# Mutational analysis of a minibinder against an Aspergillus protein

The target was a phospholipase/carboxylesterase/thioesterase domain-containing protein from Aspergillus. Its binding site comprised a β-strand flanked by largely hydrophobic helical surfaces.

Target sequence: MDAGFERSKRLINDTIIRDTLVGKCGYALREISLFGLGQGGMLALLAARELDLPSASAGGSSGGGGRSGNSTLGGIISIGAPFPLSSAGNSKQGSKNRTPVLLVAGRDSPAVSDGAVRRTQAEFEFVEVHRYARRGDGMPRSREEMGPVMGFLARILRSWAGVPAGSVEVS

Starting 70-residue minibinder: MRRSSRFRRLLIVINPSADPEGRDASRLEEAGVVVFPLDEPAEALRRGDLRGVRRFLARVARAARRLARR

A model of the two together, with the target as the first chain:
């Protein structure tokens, strides 16, 4: 499990995001959002945190730490999974990733407990939690369960869709 | 000017429930990954077309379930 999880994490971060989408296709990180289900949600949160690691400071003062920790994606939606306990640092860097996060879980979810939410909030500055009225951490099954996901998506899309960077919006 | 032929925003859907063959380099879905453009839901949102956003999320949900079929 750990080896497969690490391989999947490197596929997402190194191959898909850094090398292909950013490196070859020219995407900015804020144009890329993640959606994960179960283990995929844990993987998404971990991958986003590890994009904060100083890898672009070839000659910079990365030894000072913290300065390169703002690799912000467009947003993360995680269904049924918090930030993984096995990867929880003690937030030794002192800064949180600023990517907006939506945690979705069922009522009384054992996976997305209050403690797991706090663990995720220790790693990300903006964490919203939506719990279904029912038990079960699956995909949303009704309008009520889908609504908060649609609202979150609308917010992360509006943050840069209607206002180009450095431009005055024209209606 | 909205309709670019290039996708501007992407959603990476992740459900790594199986990688039984190790062929993920050529097929992302076998590695539990599928990529969706966000241009459609962004345009639907600009028009106030919430049904369009819901239809997009339904497609995302179906893809996520397919990735978990194993």
């Amino acid at each position: 499990m750990d080896a497969g999880f690490e391989r999947s994490k490197r596929l997402i971060n190194d191959t898909i995001i850094r090398d292909t989408l950013v490196g070859k296709c020219g995407y900015a990180l804020r144009e890329i959002s993640l959606f994960g289900l179960g283990q995929g949600g844990m993987l998404a949160l971990l991958a986003a945190r590890e994009l904060d690691l100083p890898s672009a400071s070839a000659g910079g003062s990365s030894g000072g730490g913290g300065r390169s920790g703002n690799s912000t994606l467009g947003g993360i939606i995680s269904i049924g999974a918090p930030f993984p306990l096995s990867s929880a640092g003690n937030s030794k860097q002192g800064s949180k990733n600023r990517t907006p996060v939506l945690l979705v879980a069922g009522r009384d979810s054992p996976a997305v407990s209050d403690g797991a939410v706090r663990r995720t909030q220790a790693e990300f500055e903006f964490v919203e939690v939506h719990r279904y009225a029912r038990r079960g951490d699956g995909m949303p099954r009704s309008r009520e369960e889908m609504g908060p996901v649609m609202g979150f998506l609308a917010r992360i899309l509006r943050s840069w869709a209607g206002v180009p960077a450095g431009s005055v919006e024209v209606s | 000017m909205r309709r670019s032929s290039r996708f501007r925003r992407l959603l990476i859907v992740i459900n790594p429930s199986a990688d039984p063959e190790g062929r993920d380099a050529s097929r992302l879905e076998e590695a539990g990954v599928v990529v969706f453009p966000l241009d459609e839901p962004a345009e639907a949102l600009r028009r106030g077309d919430l049904r369009g956003v819901r239809r997009f999320l339904a497609r995302v949900a179906r893809a996520a379930r397919r990735l978990a079929r194993r």

All structures and outcomes described here were predicted by a model, not measured experimentally.

Initially, the binder's first strand (L10 to I14) paired with the target backbone from E31 to L37, while its two helices lay against target F35 and residues between M139 and L157.

## 1. L57F

L57, in the binder's second helix, contacted target M146, V149 and M150. The L57F variant was predicted to bind less tightly than the running best, the starting design. The ring reached target F35 but left M150, and binder F56 lost target L153, suggesting that the extra bulk disturbed helix packing.

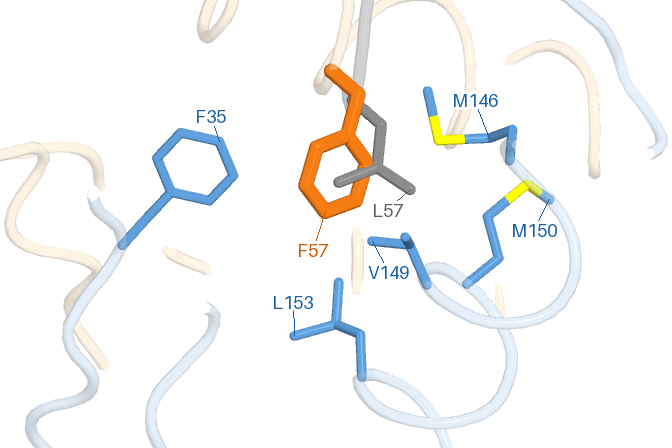
L57F near target F35, M146, V149 and M150, with the old side chain gray, the new one orange and target residues blue. Each close-up shows one of several predicted models, with close polar atoms joined by dashes; the discussion ignores those that don't recur across predictions.

## 2. R9I

Binder R9, just before the first strand, rested against target L157, W160 and A161. The computed effect of R9I was strongly unfavorable. No reliable binding arrangement emerged, so contacts could not explain the loss; a branched hydrophobic residue may be a poor substitute for flexible, charged arginine here.

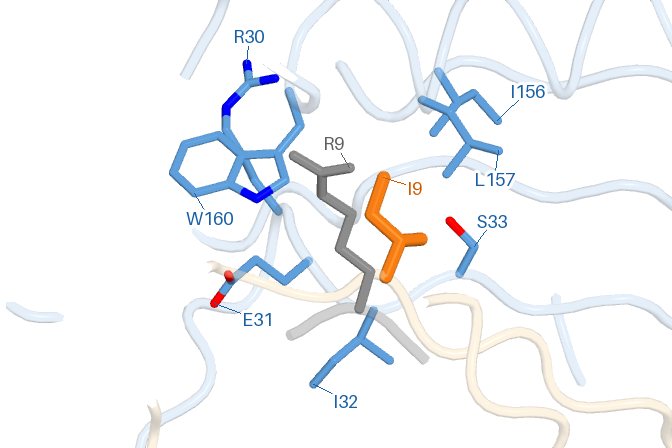
R9I with target E31, L157 and W160.

## 3. R9S and V34A

This variant combined R9S, at the same loop position, with V34A, at a second-strand residue lacking persistent target contact. With both introduced, predicted affinity fell. S9 touched target E31 and W160 but not L157 or A161. Losing arginine's reach was a plausible cause, although V34A may have contributed.

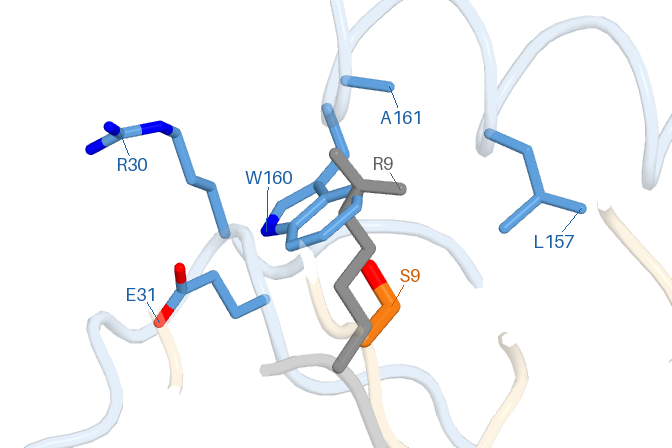
R9S with target E31, L157, W160 and A161.

## 4. L11Q

Binder L11 lay across target S33, L34 and F35. L11Q was predicted to weaken binding greatly. The glutamine kept no stable contact and the binder adopted a different pose, implying that a hydrophobic side chain here helped anchor the paired strands.

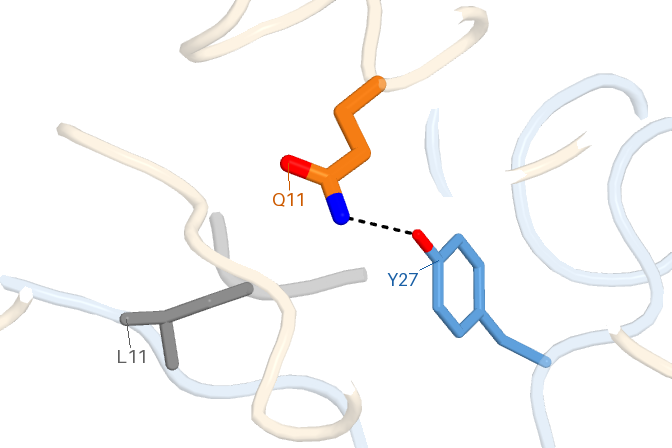
L11Q near target Y27, with the old binder overlaid on the new pose.

## 5. V13F

Binder V13, on the same strand, touched target F35. In silico, V13F looked like a downgrade. F13 retained that contact and formed a backbone hydrogen bond with target S33, but the binder shifted, separating its N15 and P16 from target L37, Q39 and G40. The ring was probably too large for the original alignment.

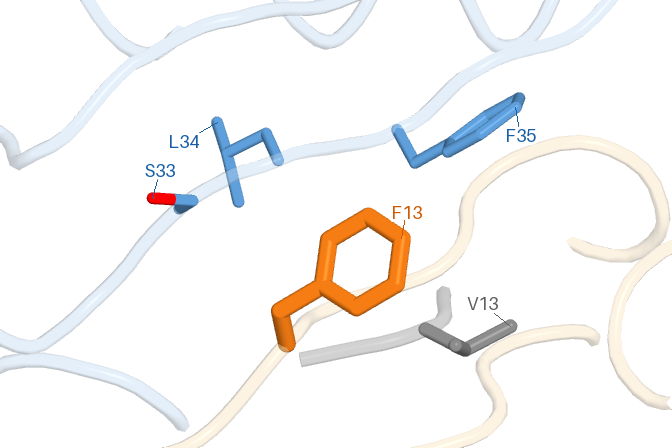
V13F beside target S33, L34 and F35, with the old binder overlaid on the new pose.

## 6. A25P

Binder A25 sat in the loop after the first strand, without lasting target contact. The A25P variant was predicted to bind much more tightly and became the running best. P25 made no lasting contact either, so the gain had no direct explanation at the interface. Proline restricts the backbone and may have favored a loop shape suited to binding.

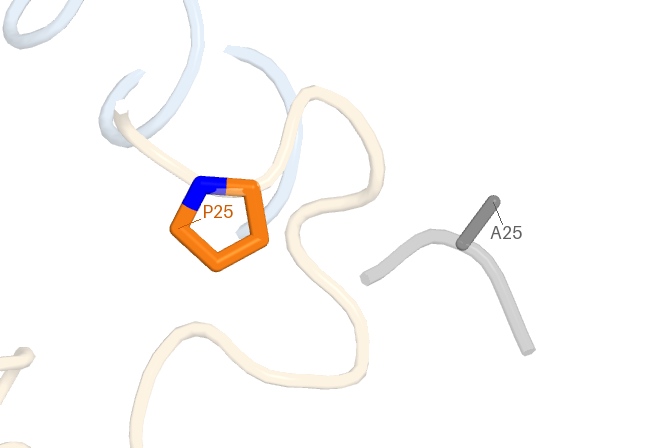
A25P, with the old binder overlaid on the new pose and no target residue near enough to draw.

## 7. S17A and R23A

Neither S17 nor R23, both in that binder loop, engaged the target consistently. S17A with R23A was computed to be favorable, and both were carried forward alongside A25P.

The A17 backbone hydrogen-bonded to target S8, while A23 grazed target L11. Binder N15 gained a hydrogen bond to the target G40 backbone and P16 gained target F5 and L43, although some strand contacts disappeared, including the bond from binder I14 to target L37. The loop apparently settled against the target's N-terminal helix, but neither mutation could be credited alone.

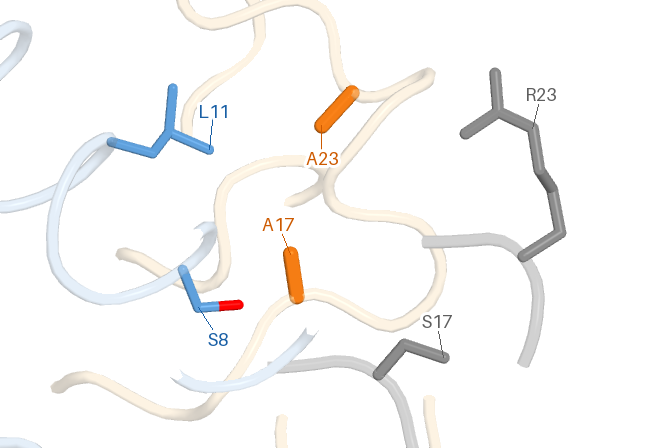
S17A and R23A near target S8 and L11, with the old binder overlaid on the new pose.

## 8. R9S and L10P

Binder R9 now contacted target E31, L157 and W160, hydrogen-bonding to the L157 backbone; binder L10 touched target L21 and Y27 and paired with E31 and S33. With R9S and L10P introduced, modelled affinity fell sharply. S9 made only glancing contacts, and P10 lost the backbone bond to target E31. Proline lacks an amide hydrogen, so it probably frayed the strand pairing, compounding the loss of arginine.

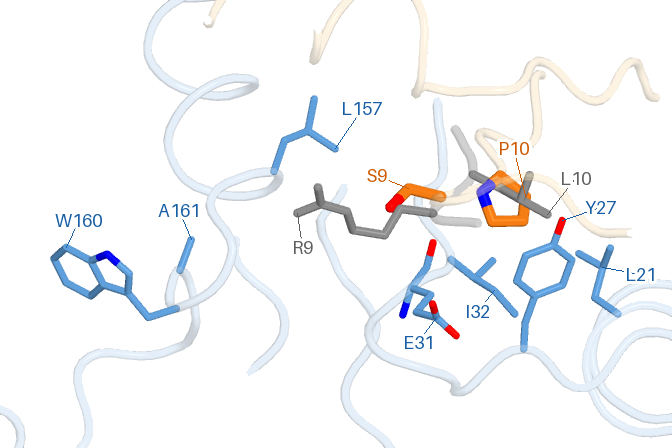
R9S and L10P with target L21, Y27, E31 and L157.

## 9. R2Q and A61F

Binder R2 had no regular partner, while A61 in the second helix touched target M139. R2Q with A61F was predicted to leave binding about unchanged and was not retained. F61 additionally reached target F35, P140 and M146, suggesting room for a ring but little need for one.

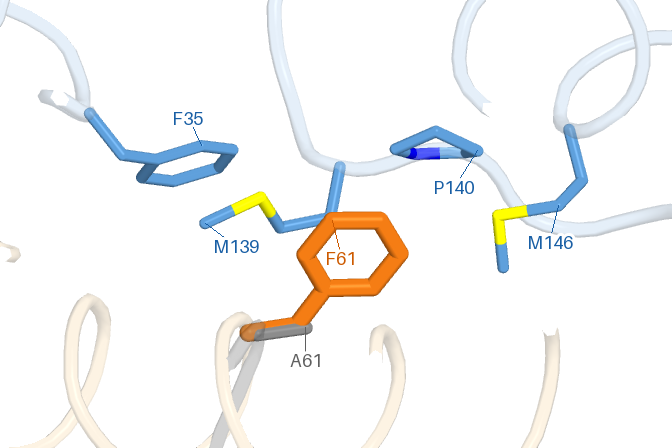
A61F with target F35, M139, P140 and M146.

## 10. V13R and N15D

Binder V13 contacted target F35, and N15 hydrogen-bonded to the target G40 backbone. In silico, V13R with N15D looked like a major downgrade. R13 still touched F35, but D15 disengaged and the binder's second helix lost contacts. Either placing a charge on a hydrophobic patch or removing asparagine's hydrogen-bond donor could have been responsible.

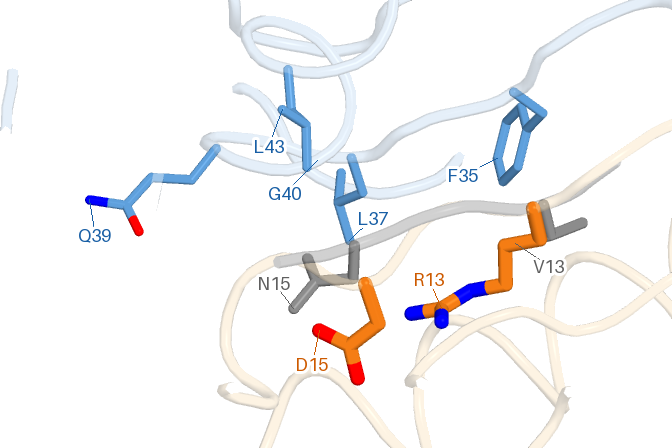
V13R and N15D with target F35, L37 and G40.

## 11. I14V

Binder I14 nestled against target I12, L43 and A44 and paired with the F35 backbone. The I14V variant was predicted to bind about as tightly as the running best, which stayed in place. Valine preserved those interactions and seemed large enough, although binder N15 lost its bond to target G40 and binder A31 left target L11.

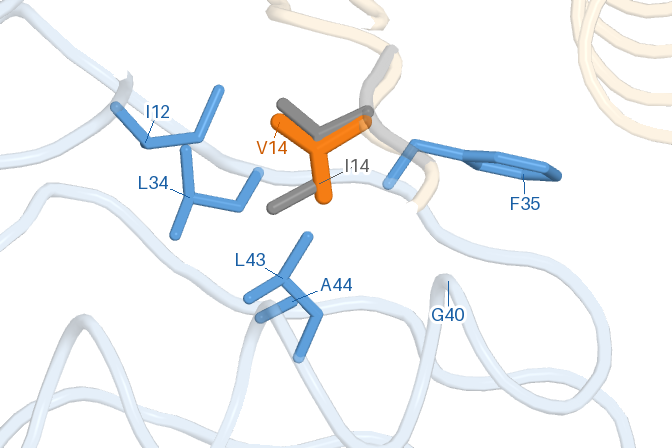
I14V with target I12, F35, L43 and A44.

## 12. R8M and A31M

Binder loop residues R8 and A31 respectively brushed target Y27 and E31 and contacted target L11. The computed effect of R8M with A31M was roughly neutral, and neither was kept. M8 only skimmed Y27, while M31 added target T15 and I16. Binder P25 lost T15, so one contact may simply have replaced another.

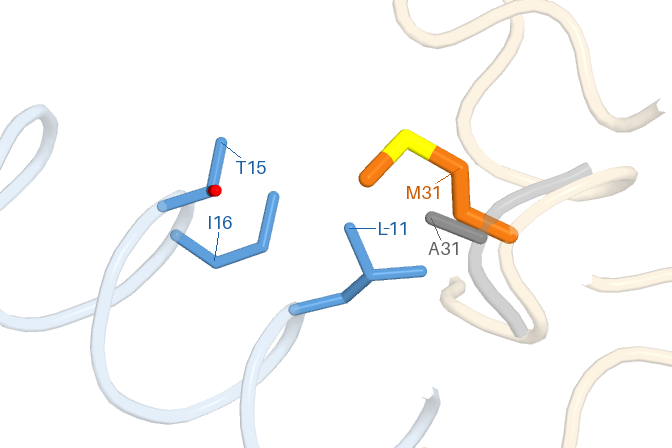
A31M with target L11, T15 and I16.

## 13. F7R and P16T

In the loops flanking the binder's first strand, F7 grazed target E31 and P16 lay against target F5, Q39 and L43. With F7R and P16T introduced, predicted affinity dropped steeply. R7 formed a salt bridge with target E31 and a hydrogen bond to the G26 backbone, and T16 kept proline's partners. However, binder N15 and A17 lost their hydrogen bonds to the target. Removing proline may have loosened this loop, though the mutations were not tested separately.

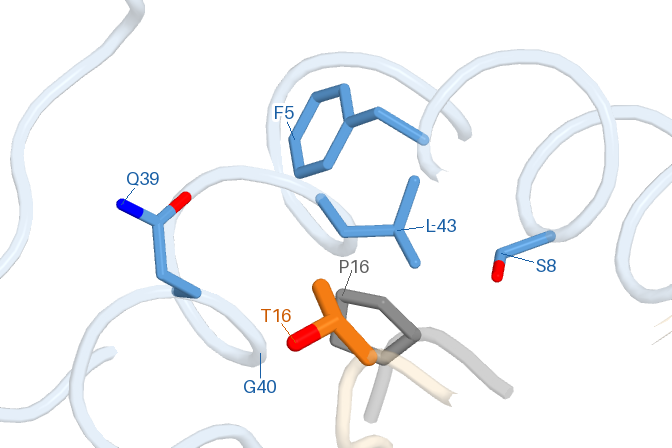
P16T with target F5, S8, Q39, G40 and L43.

## 14. R2N and V33L

Binder R2 lacked stable contacts, and V33 on the second strand touched target I16. R2N with V33L was predicted to make little difference and was not adopted. N2 remained unengaged, while L33 also reached target I12, suggesting that valine already provided adequate packing.

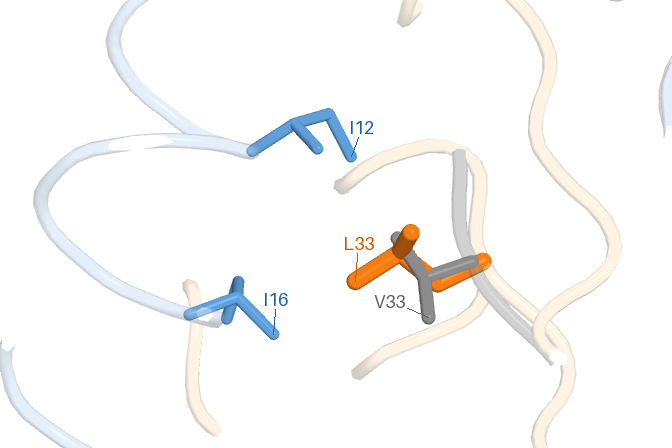
V33L with target I12 and I16.

## 15. A31L

Binder A31 rested on target L11. In silico, A31L looked essentially neutral, and it was set aside. Leucine kept the same partner while binder P25 again lost target T15, consistent with larger residues at position 31 competing with P25 for space.

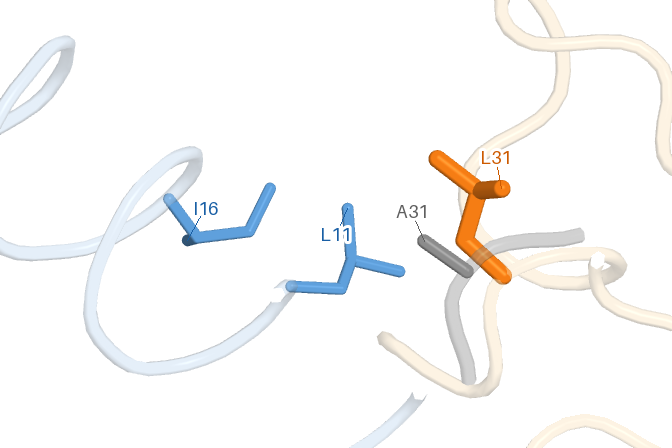
A31L with target L11 and I16.

## Final design and target preferences

The best design carried S17A, R23A and A25P. It had a confidently modelled interface and was predicted to bind far better than the starting design.

Final sequence: MRRSSRFRRLLIVINPAADPEGADPSRLEEAGVVVFPLDEPAEALRRGDLRGVRRFLARVARAARRLARR

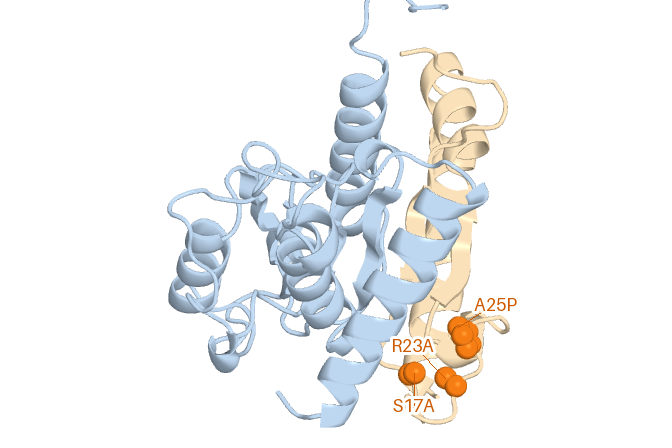
The final complex, with the target pale blue, the binder pale orange and the mutated side chains as orange spheres.

The predictions favored a hydrophobic binder strand from L10 to I14, paired with the target backbone at E31, S33 and F35 and preceded by arginine at position 9. Leucine suited position 11, compact valine suited 13, and either isoleucine or valine served at 14. In the second helix, leucine was preferred to phenylalanine at 57, facing target M146, V149 and M150.

In the loop after the strand, the favored combination was N15 for hydrogen bonding, prolines at 16 and 25, and alanines at 17 and 23. In the final model this loop lined the target's N-terminal helix, with binder E21 forming a salt bridge to target R7 and P25 contacting target L11 and T15.

The predictions disfavored variants that replaced binder R9, N15 or P16, or put proline, polar residues or an aromatic ring at the tested first-strand positions, although several of these changes were examined only in pairs. Larger hydrophobic side chains at binder positions 31, 33 and 61 were tolerated but brought no predicted gain.